Nanobody design against S100-G

Target, mammalian protein S100-G: MSAKKSPEEMKSIFQKYAAKEGDPNQLSKEELKLLIQSEFPSLLKASSTLDNLFKELDKNGDGEVSYEEFEVFFKKLSQ

Starting nanobody (VHH): QVQLQESGGGLVQAGGSLRLSCAASGTIRGILFMGWYRQAPGKERELVAGILVGGTTDYADSVKGRFTISRDNAKNTVYLQMNSLKPEDTAVYYCAVLQLVLGEGLFGEDYWGQGTQVTVSS

This is the structural model for those sequences.
Amino acid sequence: MSAKKSPEEMKSIFQKYAAKEGDPNQLSKEELKLLIQSEFPSLLKASSTLDNLFKELDKNGDGEVSYEEFEVFFKKLSQ
Amino acid sequence: QVQLQESGGGLVQAGGSLRLSCAASGTIRGILFMGWYRQAPGKERELVAGILVGGTTDYADSVKGRFTISRDNAKNTVYLQMNSLKPEDTAVYYCAVLQLVLGEGLFGEDYWGQGTQVTVSS
């Protein structure tokens, strides 16, 4: 929980959830919801908030989130 | 670690307006979500409006068209403009913030304000 996470650990977490169905380099909305519910606190577990988070991550609107989109979003957040 | 300062509550007549503000300060890492929840006596706390870092908003059905949430990322401040207020809007309004912590690991932290009373007289 308090341990630092490397870029490789972030990618590993992404791939863990993306590999459940379809392309292992893309997160579906359902895979993102599962990732967030498992890795992050309950405030964002409300269904509508997760839908909105997916919209912000899915910049090209194709219904999936690439690791690049995921990484850019979270790096920008911490600036 | 993060402190929330709420302001703007009070007593107002039905049909009136109020603007709530909530400023986050302290150890700011990355604020993903800011929002307003409310709790009336004898009822459960409910989300009124939320806004994500990218600007995407969400509203409870009961306030759509009347309330507007906005955020100033540079000031780490969220606002709730409440128009056309009704007696059923009477509640304690709580600011809530989700911060994502990346330097010590990947996890989120929830912060809550102490609440501000909004009372709408008929």
């Amino acid at each position: 929980m308090s341990a630092k996470k490397s870029p490789e650990e972030m990618k590993s977490i992404f791939q863990k959830y993306a590999a459940k169905e379809g392309d292992p380099n893309q997160l579906s909305k359902e895979e993102l919801k599962l990732l967030i519910q498992s890795e992050f606190p309950s405030l964002l577990k409300a269904s509508s908030t997760l839908d909105n988070l997916f919209k912000e991550l899915d910049k090209n609107g194709d219904g999936e989130v690439s690791y690049e989109e995921f990484e850019v979003f979270f790096k920008k957040l911490s600036q | 670690q993060v402190q929330l300062q709420e302001s703007g509550g009070g007593l107002v007549q039905a049909g009136g307006s109020l603007r709530l503000s909530c400023a986050a300060s302290g150890t700011i890492r990355g604020i993903l979500f800011m929002g307003w929840y409310r709790q009336a006596p004898g009822k459960e706390r409910e989300l009124v409006a939320g806004i994500l870092v990218g600007g995407t908003t969400d509203y409870a059905d009961s306030v759509k068209g009347r309330f507007t949430i906005s955020r100033d990322n540079a000031k780490n401040t969220v606002y709730l403009q409440m128009n056309s207020l009704k007696p059923e809007d009477t509640a304690v309004y709580y600011c809530a913030v989700l911060q994502l912590v990346l330097g010590e690991g990947l996890f989120g932290e929830d912060y809550w304000g102490q609440g501000t009373q909004v009372t709408v007289s008929s």

Residues were numbered sequentially along each chain, without an antibody numbering scheme. The site was largely helical and hydrophobic. The binder's CDR1 and CDR3 covered target Phe40, Leu43, Leu44, Phe73, Phe74 and Leu77, with framework Tyr37 and Trp112 also against Leu43. CDR2 hydrogen-bonded to a polar edge formed by target Ser48, Asn52 and Glu56. Nothing was measured in a lab: every structure and outcome here was computed.

1. L100V shortened the binder's CDR3 Leu100, which lay against target Phe40, Phe74 and Leu77. In a word, the prediction was better, and by a wide margin. Val100 kept Phe74 and Leu77 but left Phe40, while binder Leu102 reached target Met10 and binder Leu106 reached target Phe70. The smaller side chain probably let the loop settle further into the hydrophobic surface. This became the running best.

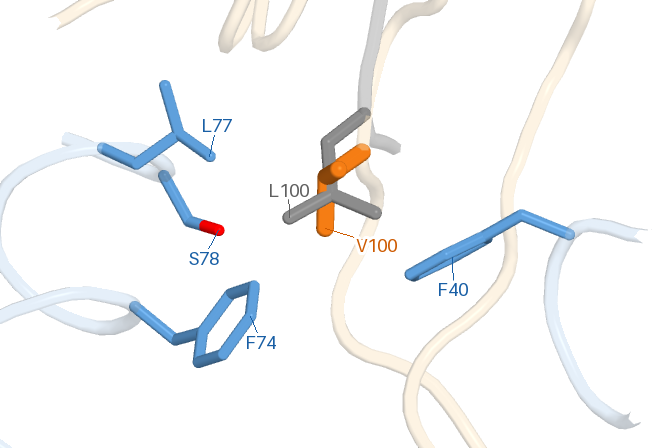
L100V beside target Phe40, Phe74, Leu77 and Ser78, with the old side chain gray, the new one orange and target residues blue. These views use one predicted model apiece and draw its polar contacts as dashes; the text counts only contacts that most of the models share.

2. L52G/G103L changed CDR2 Leu52, which touched target Asn52, Leu53 and Glu56, and CDR3 Gly103, which had no steady contact. The mutant was modelled as a severely compromised binder. It could not be placed reliably on the target. Losing the leucine's hydrophobic support was a plausible cause, though stiffening CDR3 could also have contributed.

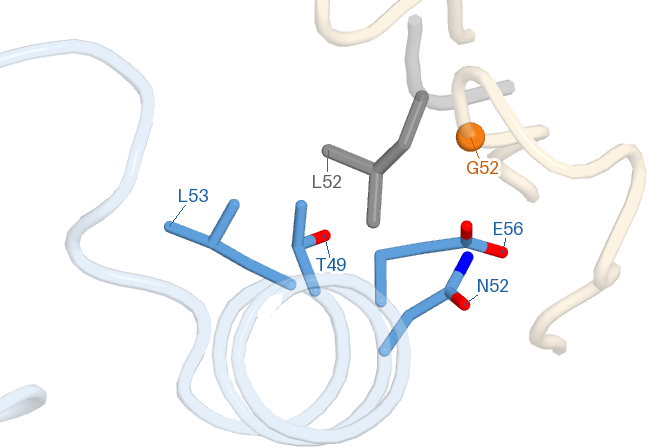
L52G near target Thr49, Asn52, Leu53 and Glu56.

3. L98I altered CDR3 Leu98, which rested on target Leu43 and Leu44. Relative to the running best, predicted affinity was lowered. Isoleucine touched the same residues, so the contacts did not explain the drop. Branching closer to the backbone may have fitted less well.

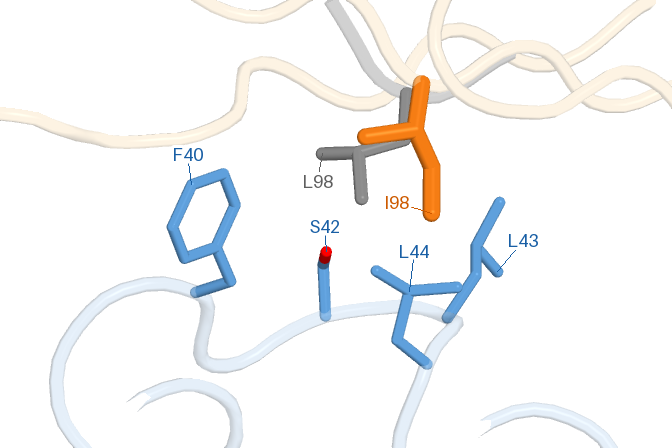
L98I with target Phe40, Ser42, Leu43 and Leu44.

4. T56S/L106F changed CDR2 Thr56, which touched target Asn52 and hydrogen-bonded to Glu56, and CDR3 Leu106, which met target Phe40, Phe70 and Phe74. The computed binding outlook was positive. Ser56 preserved the threonine's interactions, while Phe106 added target Met10 and Ile13. The larger ring probably filled this hydrophobic pocket more completely, although the mutations were not separated. Both were carried forward.

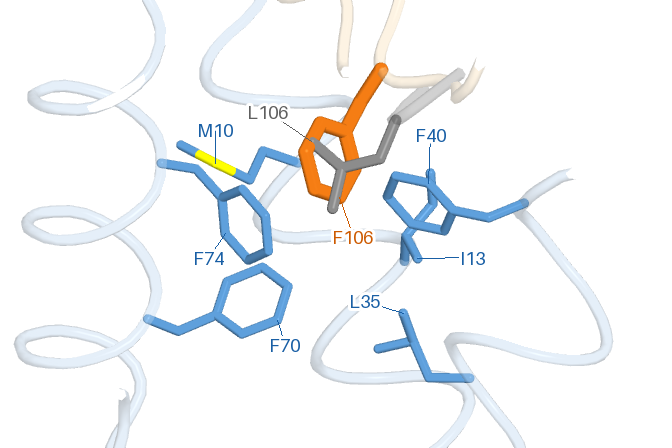
L106F among target Met10, Ile13, Leu35, Phe40, Phe70 and Phe74.

5. G55F/F106E replaced CDR2 Gly55, whose backbone bonded to target Glu56, and Phe106, which contacted target Met10, Ile13, Phe40, Phe70 and Phe74. The predicted effect on binding was strongly negative. No dependable complex emerged. Burying a carboxylate among hydrophobic residues would be costly, and a bulky ring could have distorted the CDR2 turn.

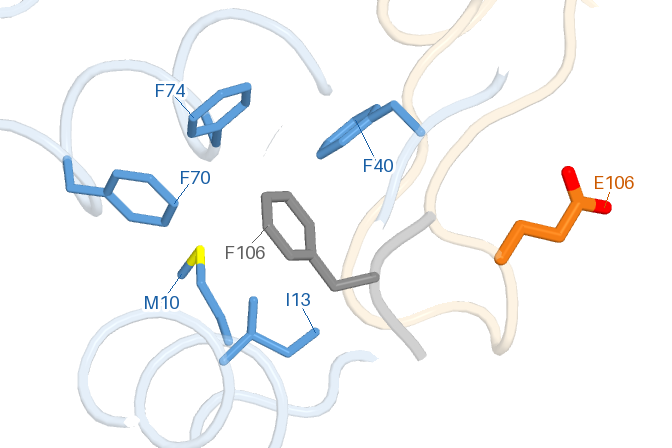
F106E, laid onto the earlier design's pose, with target Met10, Ile13, Phe40, Phe70 and Phe74.

6. F33Y/G54S/L98A changed CDR1 Phe33, against target Leu44 and Thr49; CDR2 Gly54, backbone-bonded to target Glu56; and Leu98, against target Leu44. The one-word forecast was worse. The binder shifted: Tyr33 and Ala98 both left Leu44, meeting Leu43 and Phe40 respectively, and binder Tyr37 lost its hold on Leu43. Ser54 still bonded to Glu56. A looser fit around the target's leucines may have been responsible.

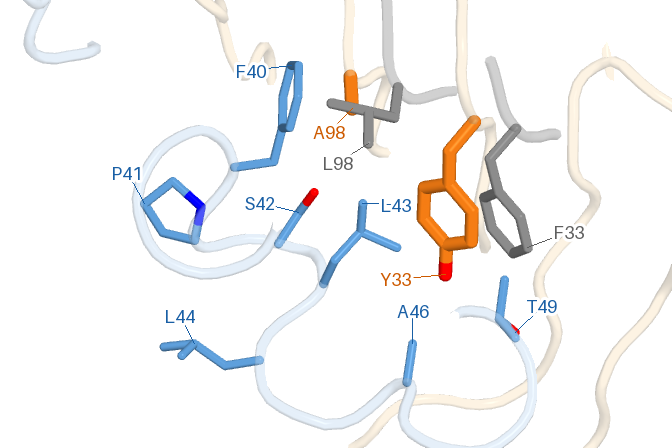
F33Y and L98A around target Phe40, Leu43, Leu44 and Thr49.

7. L52V/G55A/S56R fell entirely in CDR2, where Leu52 touched target Thr49, Asn52, Leu53 and Glu56, and Gly55 and Ser56 hydrogen-bonded to Glu56. This mutant was predicted to be a much weaker binder. Val52 retained only Leu53. Arg56 formed a salt bridge with Glu56, but the backbone bonds from binder positions 54 to 56 disappeared. The charge pair apparently could not replace a closely seated turn.

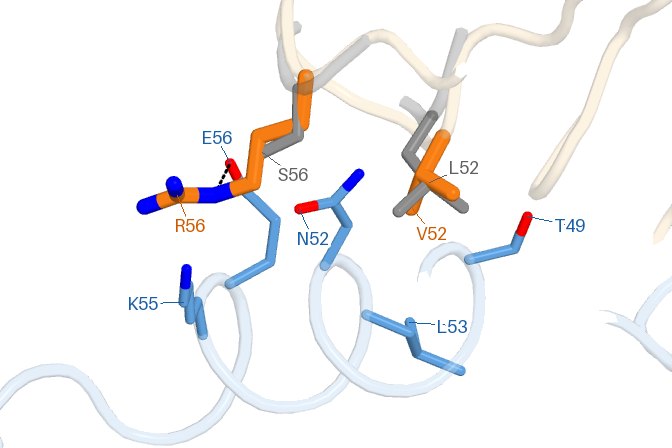
S56R and L52V facing target Thr49, Asn52, Leu53, Lys55 and Glu56.

8. V53P replaced CDR2 Val53, which sat against target Phe73 and Leu77. Expected affinity was neither appreciably raised nor lowered. Proline kept both contacts, suggesting that either compact nonpolar residue suited this spot. Binder Leu32 gained target Phe74, while binder Val100 lost target Leu77. The running best kept valine.

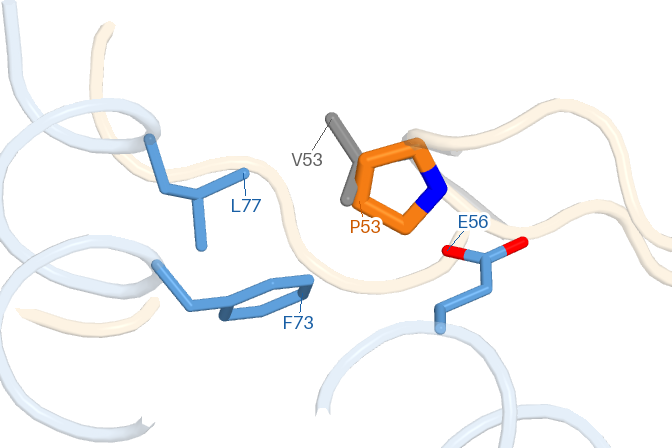
V53P next to target Glu56, Phe73 and Leu77.

9. G103Y/F106M/D110I changed CDR3 Gly103, which grazed target Lys4 and Ser6; Phe106, in its hydrophobic pocket; and Asp110, beside target Pro41 and Leu43. The modelled outlook for binding was negative. Tyr103 gained contacts near the target's N-terminus and a hydrogen bond to Glu71, and Ile110 kept the same neighbours. Met106, however, touched only target Lys5 and Met10. Vacating the pocket probably outweighed the peripheral gains.

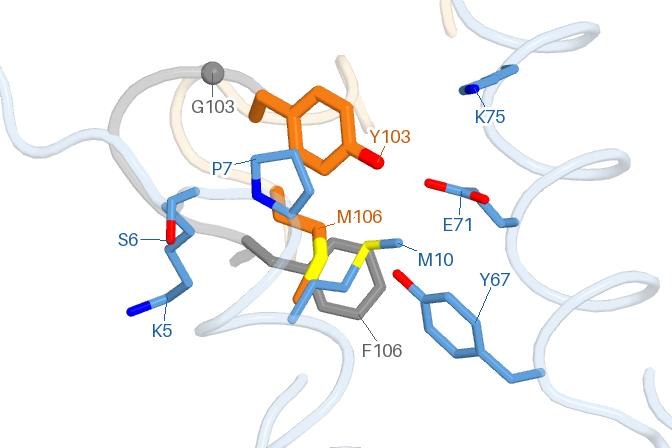
F106M and G103Y near target Lys5, Ser6, Pro7, Met10 and Glu71.

10. G54N/T57G/G103A altered CDR2 Gly54 and Thr57, whose backbones bonded to target Glu56 and Asn52 respectively, and the marginally contacting Gly103. The computed effect on binding was negative. Asn54 bonded to Glu56, but Gly57 only brushed Asn52, binder Gly55 lost its backbone bond, and Ala103 had no stable contact. A loosened CDR2 seemed the likeliest explanation.

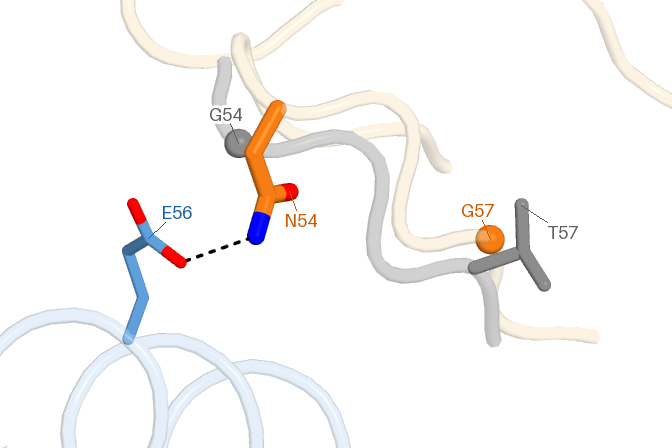
G54N and T57G beside target Glu56.

11. V53P/E104G/F107H changed Val53, against target Phe73 and Leu77, along with CDR3 Glu104, against target Lys4, and Phe107, which skimmed target Phe40. Summed up in a word, the prediction was better. Pro53 kept its contacts, while Gly104 and His107 scarcely met the target. Elsewhere, binder Phe106 gained a backbone hydrogen bond with target Glu8, binder Leu98 reached Phe40, and binder Leu32 reached Phe74. Since V53P alone had been neutral, the CDR3 mutations probably contributed, perhaps by letting the loop reposition. All three entered the running best.

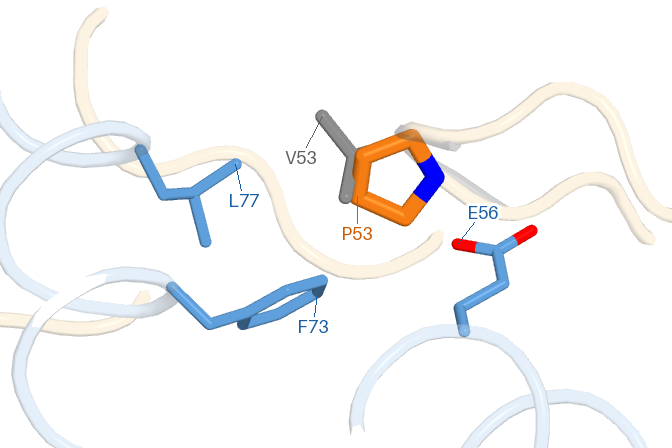
V53P with target Glu56, Phe73 and Leu77.

12. G30D/H107L replaced CDR1 Gly30, bonded backbone to backbone with target Leu77, and His107, at the fringe of target Phe40. The model treated this mutant as a badly compromised binder. Asp30 bonded to target Ser78 instead, and Leu107 remained peripheral. Binder Arg29 lost target Gln79, and binder Leu32 lost target Leu53. A side chain at position 30 may have displaced CDR1.

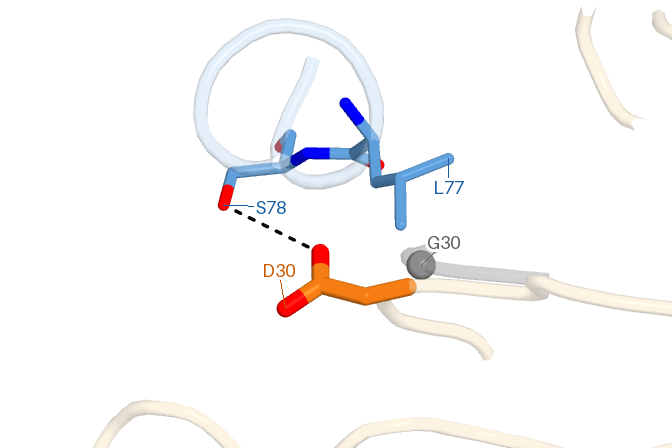
G30D beside target Leu77 and Ser78.

13. I28T/F106L changed CDR1 Ile28, which had no consistent contact, and Phe106, which filled its pocket and backbone-bonded to target Glu8. Predicted affinity fell below the running best. Thr28 likewise stayed clear of the target. Leu106 kept Phe40, Phe70 and Phe74 but lost Met10, Ile13 and the Glu8 bond. This mirrored mutant 4 and strengthened the inference that the ring's reach mattered.

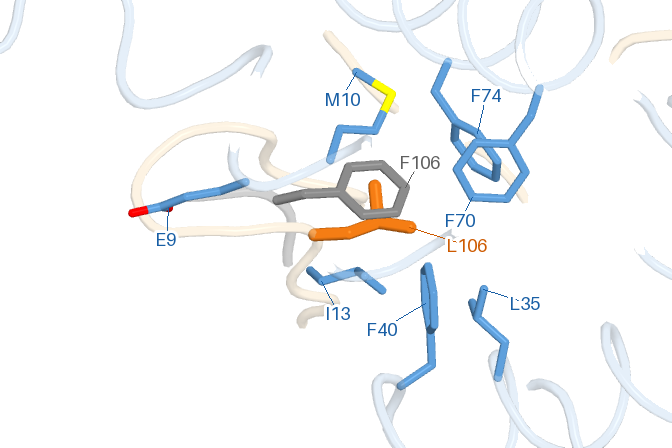
F106L among target Met10, Ile13, Phe40, Phe70 and Phe74.

14. S56F/L98Y replaced Ser56, which touched target Asn52 and bonded to Glu56, and Leu98, against target Phe40, Leu43 and Leu44. The computed binding outlook was strongly negative. Both rings touched additional target residues, Lys55 and Pro41 respectively, but Phe56 made no hydrogen bonds and binder Gly30 lost its bond to target Leu77. The extra bulk may have pushed the binder out of register.

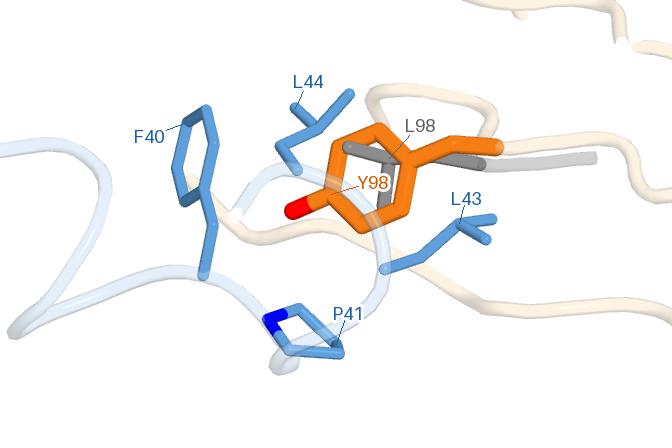
L98Y against target Phe40, Pro41, Leu43 and Leu44.

15. G30N/F33G/L102V changed Gly30, bonded to target Leu77; Phe33, against target Leu44 and Thr49; and CDR3 Leu102, against target Met10, Phe74, Lys75 and Ser78. The expected effect on binding was sharply negative. All three replacements made only glancing contact, and binder Phe106 lost its bond to target Glu8. Hydrophobic cover and backbone bonding were lost together, so no single mutation could be blamed.

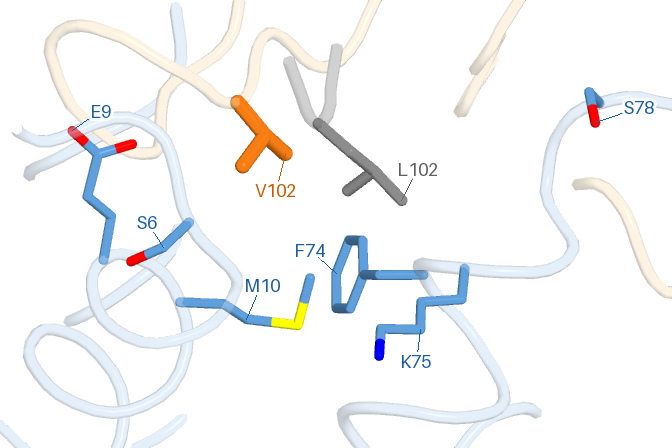
L102V near target Met10, Phe74, Lys75 and Ser78.

16. G30L/S56K altered Gly30 and Ser56, hydrogen-bonded to target Leu77 and Glu56 respectively. In a word, the forecast was worse, and greatly so. Leu30 touched target Phe74 but lacked the Leu77 bond, and binder Leu32 lost target Leu53 and Leu77. Lys56 kept the backbone bond to Glu56 without forming a salt bridge. Both positions probably needed small residues to sit close.

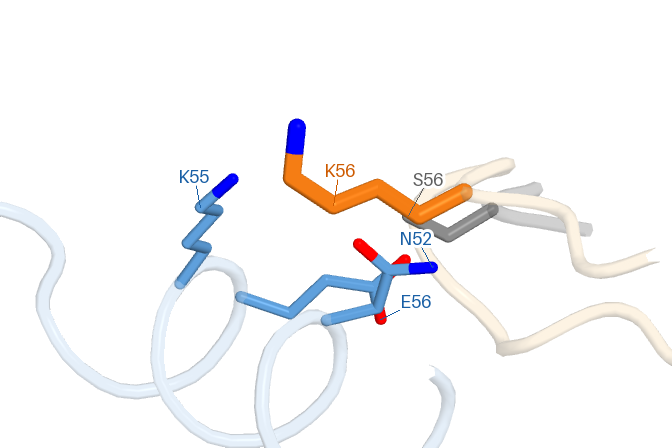
S56K facing target Asn52, Lys55 and Glu56.

Mutant 11 was the best overall, with a confidently modelled interface and predicted binding far better than the start. It carried V53P/T56S/L100V/E104G/L106F/F107H.

Final sequence: QVQLQESGGGLVQAGGSLRLSCAASGTIRGILFMGWYRQAPGKERELVAGILPGGSTDYADSVKGRFTISRDNAKNTVYLQMNSLKPEDTAVYYCAVLQVVLGGGFHGEDYWGQGTQVTVSS

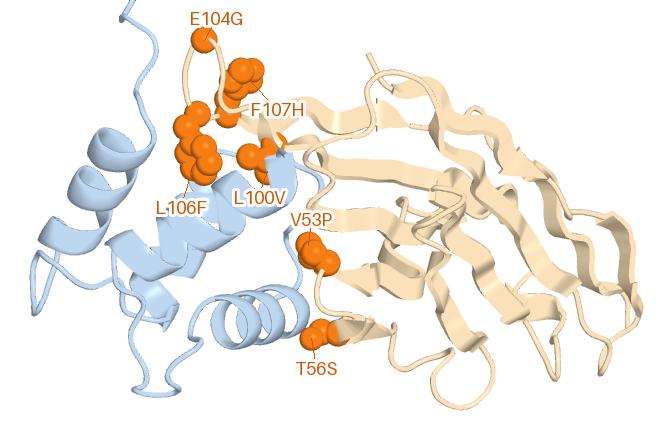
The final complex, with the target pale blue, the binder pale orange and side chains that differ from the start as orange spheres.

The predictions favored closely fitted nonpolar side chains over the target's hydrophobic surface. On the binder, that meant valine at 100 against target Phe74 and Leu77, leucine at 98 against Leu43 and Leu44, and phenylalanine at 106 spanning Met10, Ile13, Phe40, Phe70 and Phe74. Binder Leu32, Phe33, Leu52 and Leu102 completed that cover, and position 53 accepted valine or proline.

At the edges, the models favored small residues that preserved backbone hydrogen bonds: binder Gly30 to target Leu77, and binder Gly54, Gly55 and a serine or threonine at 56 to target Glu56. They argued against side chains at binder position 30, long or aromatic residues at 56, shrinking Leu52, and charge at 106. Those warnings came from combined mutations, so they were less certain than the single-mutation results at 53, 98 and 100.